Designing a minibinder against a DoxX family membrane protein

The surface this binder covers on its target, a DoxX family membrane protein from Actinomycetes, is a largely nonpolar stretch of helix and adjoining loops, with charged residues at either end. The binder has 73 residues and three helices. All structures and outcomes here come from computational prediction, not from measurement.

Target sequence: MNLTHAPLRAATGAFILNSGLTKLGADETTAQQLHGFASTAYPQFKDIEAGRFVKMVGIGEVALGTALLTPKVPSAIVGTALAGFGVGLLGLYARVPGLRQPGSIRPTEDGVPIAKDVWLVGAGATLGLQGFLNGTKRAARRTARKVGSAAETAHDALPF

Starting binder: LKEILREDLRMMREMLEEKGDDRRIIAKFAVPFAAVVKVILIYDDDDDDEETEELLEETEELRREAEEILRRA

The predicted pose of the binder on its target:
């Protein structure tokens, strides 16, 4: 695991794992609220009961949070998974009425909690993209370091 | 960690095997879920122990069942 990713993975992983565990214990009122939001954005979820929907999402969030918190799992993989989750939340934010100010992408008071979740999951897109780019960049940097080290060694061997 | 994943897998399997109009929705979710669980088990398999192998088998069974449900549509 890249150590520069550790703080972000720890924060997002802990948040999502807790969110998933909370959803698995959600009461019927909470489940109906979450299902209502999701069904408004994605009508296909109307075919699943609120309790089953929240349990399904909670199960998925536990897996994603666990993966983020598992250091041996590559950041490119978990970042891509987190980005996919974030696209789903962006769809929710974009499709549910009353979450955005008129004529704007800015949140209303009701939209702020959803917008905050999107920002956290947006970090997954960064992790995934940086994981792939850093892999390529690290390979290029290793080549440059080998060339620079050879030049440095030659310079150090000079009598003056 | 494996205890969390075992229970998570068990719950998903129960949901997928329950009868209902929502089996396709659950199956669509179960495929990427199984992929994430498999990645965790493969990369965090320090001991190559029997529990990890059991969970990997259960994960693959879940994925195959979910894909079959989607194929029958």
């Amino acid at each position: 695991m890249n150590l520069t990713h550790a703080p972000l993975r720890a924060a997002t992983g802990a948040f999502i794992l807790n969110s998933g565990l909370t959803k698995l214990g959600a009461d019927e009122t909470t489940a109906q609220q979450l299902h209502g939001f999701a069904s408004t954005a994605y009508p296909q979820f109307k075919d699943i009961e609120a309790g089953r929907f929240v349990k399904m999402v909670g199960i998925g969030e536990v897996a994603l949070g666990t993966a983020l918190l598992t250091p041996k799992v590559p950041s490119a993989i978990v970042g891509t998974a987190l980005a996919g989750f974030g696209v789903g939340l962006l769809g929710l934010y974009a499709r549910v009425p009353g979450l955005r100010q008129p004529g704007s992408i800015r949140p209303t008071e009701d939209g702020v909690p959803i917008a905050k979740d999107v920002w956290l999951v947006g970090a997954g897109a960064t992790l995934g993209l940086q994981g792939f780019l850093n892999g390529t960049k690290r390979a290029a940097r290793r080549t440059a370091r080998k060339v620079g080290s050879a030049a440095e060694t030659a310079h150090d061997a000079l009598p003056f | 960690l494996k205890e969390i994943l075992r229970e998570d897998l068990r719950m998903m399997r129960e949901m997928l095997e329950e009868k209902g109009d929502d089996r396709r929705i659950i199956a669509k979710f179960a495929v990427p879920f199984a992929a994430v669980v498999k990645v965790i088990l493969i990369y965090d398999d320090d001991d190559d122990d029997e529990e990890t192998e059991e969970l990997l088998e259960e994960t693959e069974e879940l994925r195959r069942e979910a894909e079959e449900i989607l194929r029958r549509a």

Each variant is made from, and compared with, the best design so far, called the parent. Edits always refer to the binder.

1. Binder I4 only grazes target V62 and T66, while binder V36 rests on target A63. Are I4Y and V36F together neutral for binding? No, they are predicted to be beneficial, and both carry forward. The tyrosine reaches target L17, L21 and V62, and the phenylalanine covers target A63, L64, A67 and A81. The rings probably bury enough nonpolar surface to outweigh contacts lost by binder I25 and I26, though neither can be credited alone.

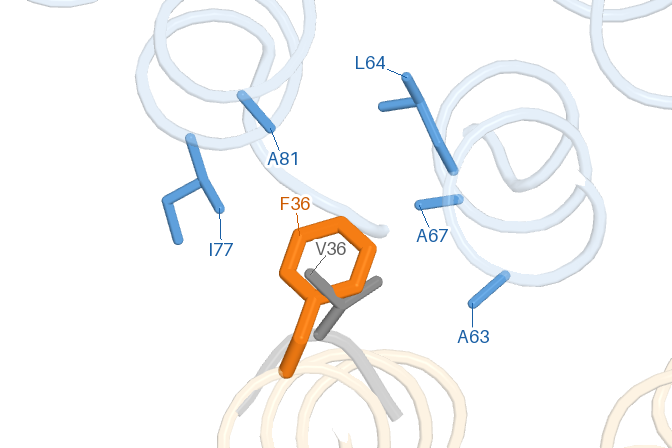
V36F beside target A63, L64, A67 and A81, with the old side chain gray, the new one orange and target residues blue. The close-ups each come from a single predicted structure, whose polar contacts are dashed; only those that persist from model to model count as bonds in the text.

2. Binder M12 touches target I59, while binder E53 and E54, in helix 3, make no lasting contact. Is binding impaired by M12L, E53R and E54R? Not at all; predicted binding is enhanced, and this becomes the parent. The leucine still touches I59, binder L5 gains target A63, and binder F29 gains target I59 and G60. Leucine may seat its neighbors better, but the distant charge reversals could also contribute.

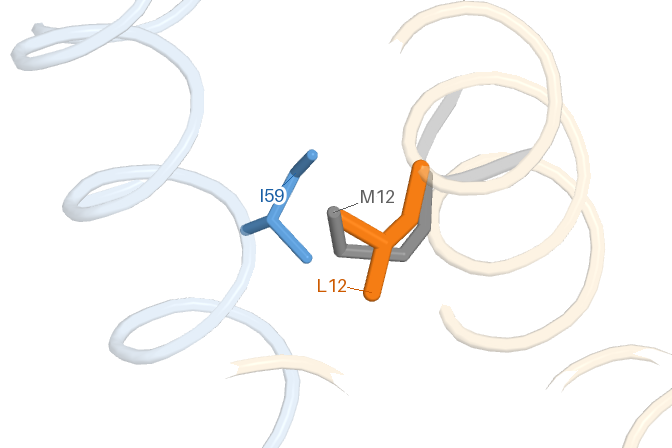
M12L beside target I59.

3. Binder E18 forms a salt bridge with target R52, binder F29 lies on target M56, I59 and G60, and binder V37 has no steady partner on the target. Suppose someone swaps in E18Q, F29L and V37A. Is that an upgrade? No, it is a large predicted downgrade, with no reliable bound structure. Losing the charge pair, or the flat ring over a glycine, could be responsible.

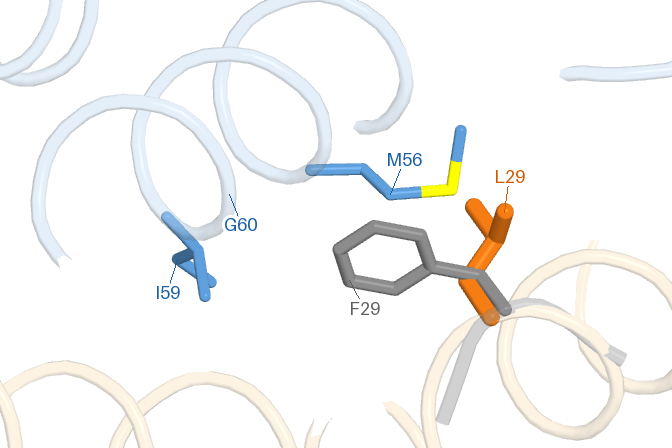
F29L laid onto the parent's pose, beside target M56, I59 and G60.

4. Binder L5 touches target A63 and T66, and binder V39 touches target I77. In a binder loop, D22 meets target I48, pairs with target R52 and hydrogen-bonds to the backbone of target E49. Is binding enhanced by L5E, D22L and V39D? No, predicted binding is greatly diminished, and the binder cannot be placed with confidence. The chemistry seems mismatched: acids face nonpolar surface, while leucine cannot make the aspartate's polar bonds.

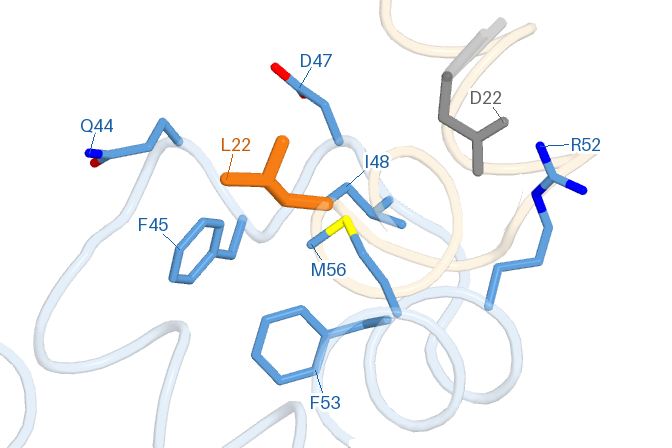
D22L laid onto the parent's pose, near target D47, I48 and R52.

5. In binder helix 2, F33 contacts target I59 and A63, and F36 covers target A63, L64, A67 and A81. True or false: F33Y with F36Y would favor binding. False; the pair is expected to disfavor it. Binder Y33 keeps its partners, but Y36 retains only target A81, and binder D8 loses its hydrogen bond to the target A63 backbone. Added hydroxyls probably suit this greasy patch poorly.

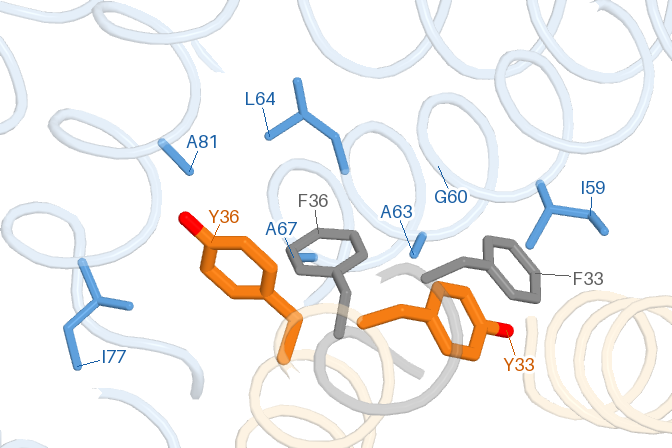
F33Y and F36Y near target I59, A63, L64, A67 and A81.

6. Binder L12 and V39 touch target I59 and I77, respectively. Is L12M with V39F a neutral change? No, it is computed to be detrimental. Methionine keeps I59, but phenylalanine finds no stable contact. Binder L5 loses target A63, binder F29 loses target I59, and binder D22 loses its hydrogen bond. This partial reversal of variant 2 suggests leucine fits better, though the new ring may also be too bulky.

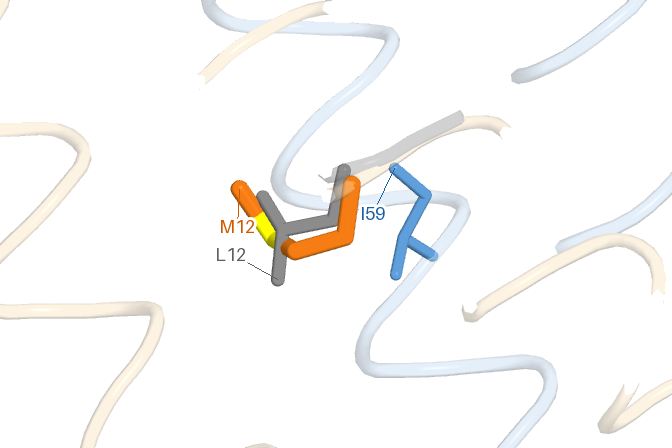
L12M beside target I59.

7. Binder M15 lies against target R52, K55 and M56, with a backbone hydrogen bond to that arginine. Binder Y43 covers target V73, P74 and I77. Is binding impaired by M15F and Y43D? Yes, severely in the prediction, which yields no trustworthy arrangement. A rigid ring may not fit where methionine bends, and aspartate is probably poor cover for a nonpolar patch.

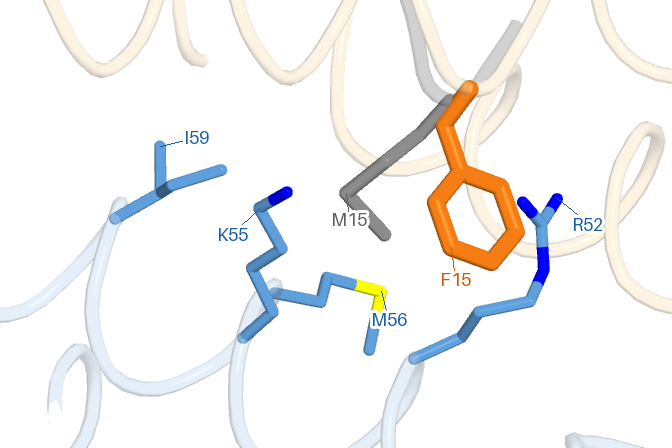
M15F laid onto the parent's pose, near target R52, K55 and M56.

8. Early in binder helix 2, R24 makes no persistent contact and I25 touches target D47 and I48. Would swapping in R24V and I25P be an upgrade? Yes, a predicted upgrade, and both edits join the parent. The proline keeps only I48, while binder I26 gains target R52. Proline is often tolerated in a helix's first turn and may steady this corner, although the contacts alone do not explain the gain.

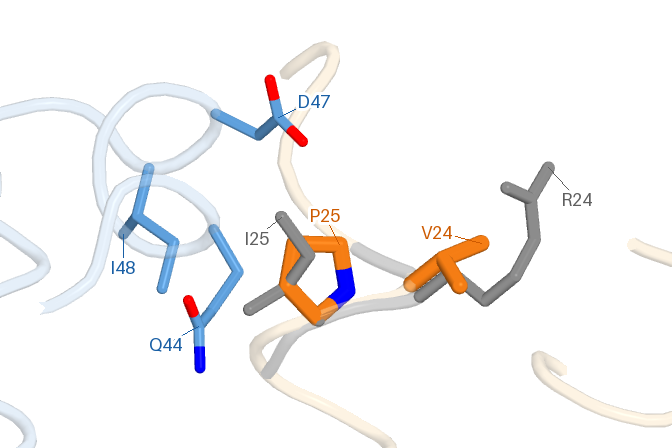
R24V and I25P near target Q44, D47 and I48.

9. Binder L12 now only brushes target I59, and binder Y43 sits on target V73, P74 and I77. Is binding enhanced by L12V with Y43F? No, modelled binding is diminished. Valine contacts I59 and phenylalanine keeps the tyrosine's partners, but binder I26 loses target I48 and binder F29 loses target G60. Valine, a poorer helix former than leucine, may shift the packing; the missing hydroxyl could matter too.

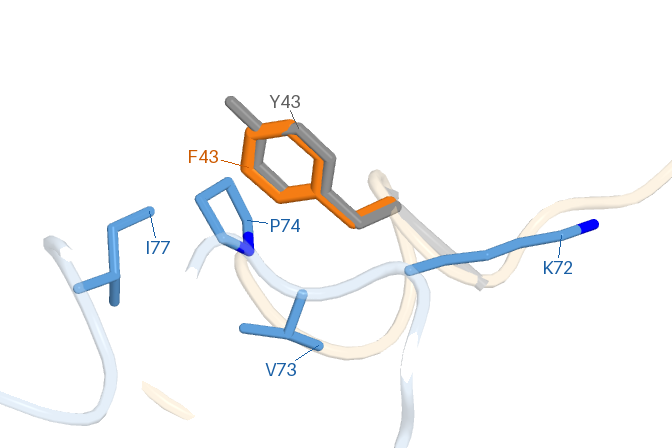
Y43F beside target K72, V73, P74 and I77.

10. Binder L5 contacts target A63 and T66, while binder D22 engages target I48, E49 and R52. True or false: L5M with D22N would favor binding. False; it is predicted to disfavor binding strongly. Methionine keeps the leucine's partners, but asparagine merely grazes R52, without the salt bridge or hydrogen bond, and binder M15 and I26 shed contacts. Losing the negative charge is the likelier cause.

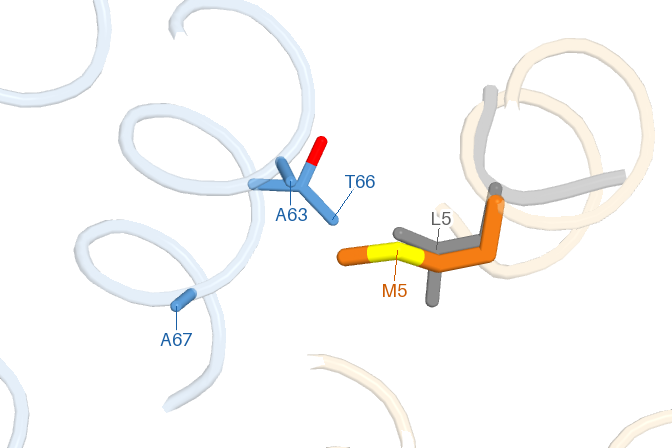
L5M beside target A63, T66 and A67.

11. Binder Y4 touches target L17, L21 and V62. Binder D8 touches target I59 and V62 and hydrogen-bonds to the target A63 backbone. Are Y4H and D8A neutral together? No, the predicted effect is detrimental. Both new residues miss V62, the hydrogen bond disappears, and binder M11 and M15 lose some packing. The smaller side chains probably leave helix 1 less well anchored.

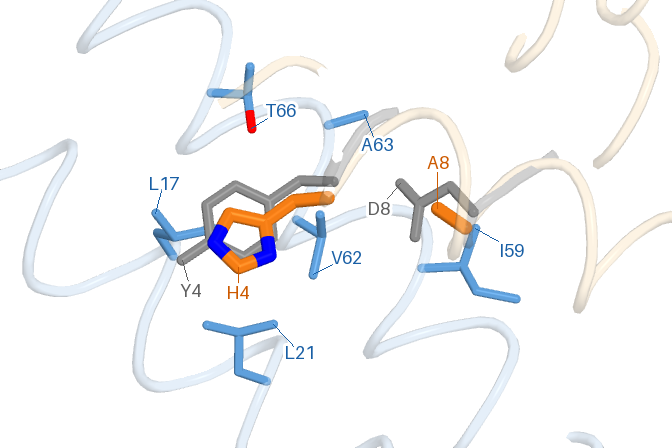
Y4H and D8A near target L17, L21, I59, V62 and A63.

12. Binder loop residues L1 and D44 touch target L69 and T70, respectively. Is binding impaired by L1F and D44K? Yes, it is predicted to be impaired. Both contacts persist and the phenylalanine adds target T66, but binder Y43 loses target I77. The lysine might be repelled by nearby target K72, though the contacts do not settle the cause.

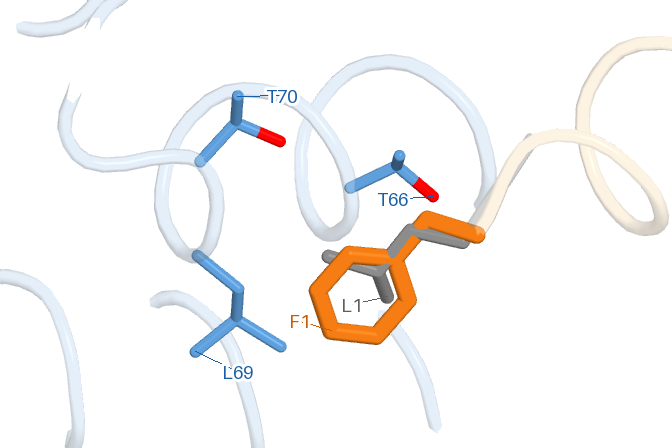
L1F beside target T66, L69 and T70.

13. Binder Y4 spans target L17, L21 and V62, and binder D8 engages target I59, V62 and A63. Suppose Y4D and D8S are swapped in. Is that an upgrade? No, it is a steep computed downgrade. The new aspartate keeps only L21, and the serine only I59, without the hydrogen bond. Putting a charge against leucines may explain why this fares worse than variant 11.

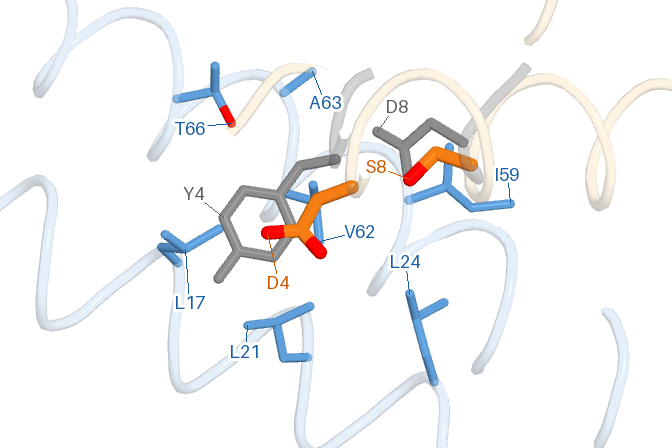
Y4D and D8S near target L17, L21, I59, V62 and A63.

14. Binder F36 covers target A63, L64, A67 and A81, and binder D44 touches target T70. Is binding enhanced by F36I with D44E? No, it is expected to diminish. Glutamate keeps T70, but isoleucine makes no lasting contact, and binder L5 loses target A63. Like the original valine, isoleucine seems to lack the reach to span this patch.

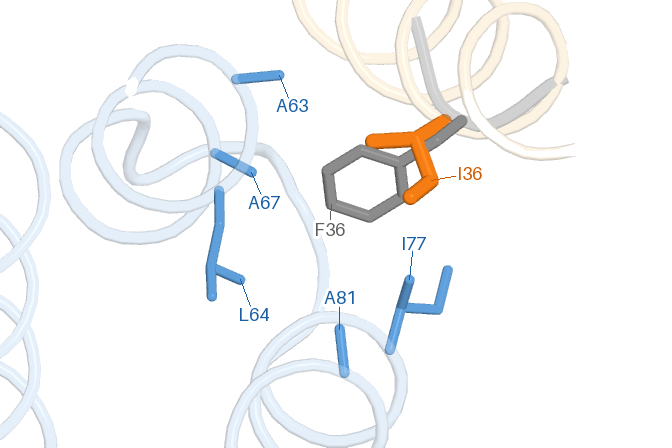
F36I near target A63, L64, A67 and A81.

15. Binder L1 and D44 touch target L69 and T70, while binder D22 engages target I48, E49 and R52. True or false: L1F, D22E and D44E would favor binding. False; predicted binding is far worse. Binder E22 keeps both the salt bridge and the hydrogen bond, yet binder I26 loses target I48 and R52. The longer acid may displace this corner, but the contacts hardly explain so large a drop.

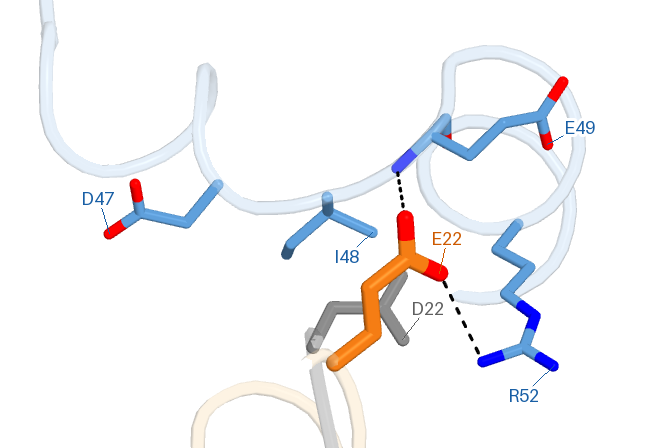
D22E near target I48, E49 and R52, with the parent laid onto the variant's pose.

16. Binder E17 in helix 1, K19 in the following loop and E65 in helix 3 have no steady partners on the target. Are E17S, K19D and E65M neutral as far as binding goes? Yes, they are predicted to be about neutral, and the parent stays. The replacements also make no lasting contact, which probably explains the tolerance.

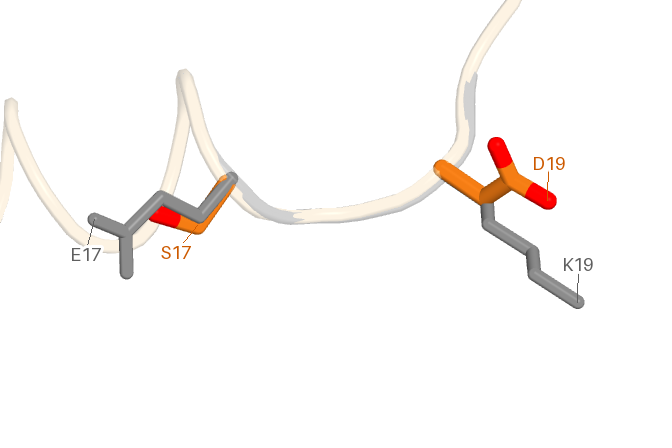
E17S and K19D, with no target residue close enough to draw.

17. Binder M11 touches target L24 and I59, and binder D22 pairs with target R52 beside target I48 and E49. Is binding impaired by M11W and D22K? Yes, predicted binding is badly impaired, and no dependable complex emerges. Lysine probably repels the arginine, and tryptophan may crowd the methionine's site.

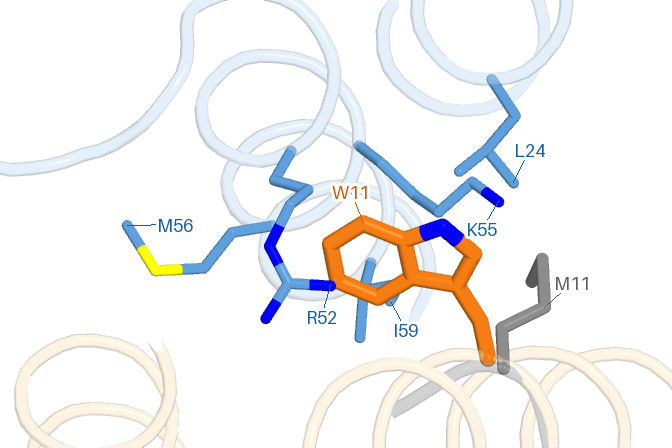
M11W laid onto the parent's pose, near target L24, K55 and I59.

The best design is variant 8, which carries I4Y, M12L, R24V, I25P, V36F, E53R and E54R. Its interface is modelled with confidence, and its predicted binding is far better than the starting binder's.

Final binder: LKEYLREDLRMLREMLEEKGDDRVPIAKFAVPFAAFVKVILIYDDDDDDEETRRLLEETEELRREAEEILRRA

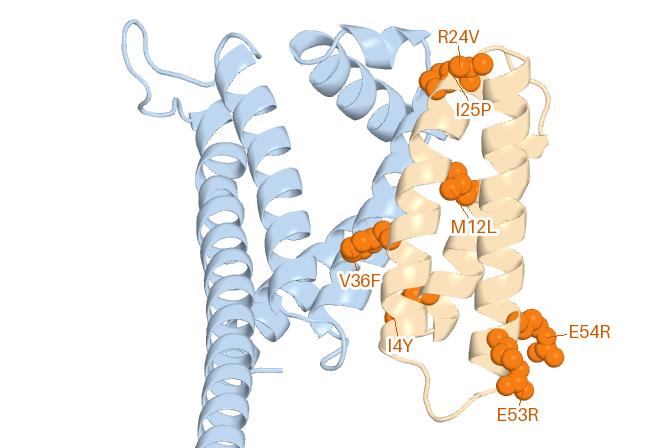
The final complex, with the target pale blue, the binder pale orange and side chains that differ from the start as orange spheres.

The predictions favor a binder that lays a nonpolar face along the target helix. Tyrosine at binder position 4 reaches target L17, L21 and V62, and phenylalanine at 36 covers target A63, L64, A67 and A81. Binder L5, M11, M15, F29 and F33 fill out that face, while V39 and Y43 cover the patch around target I77. Leucine at 12 and proline at 25 accompany gains, perhaps by positioning their neighbors.

Among polar residues, the predictions favor aspartate at binder position 22, facing target R52 and the E49 backbone: every variant replacing it fares far worse, even with glutamate. Binder D8 adds a hydrogen bond to the target backbone, and binder E18 and D46 pair with target R52 and K72, respectively.

Because edits always come in groups, these preferences remain inferences. They argue against acids at binder positions 4, 5, 39 and 43, against shrinking 4 and 8, and against a hydroxyl or a shorter side chain at 36. Binder positions 17, 19 and 65 appear freer to vary.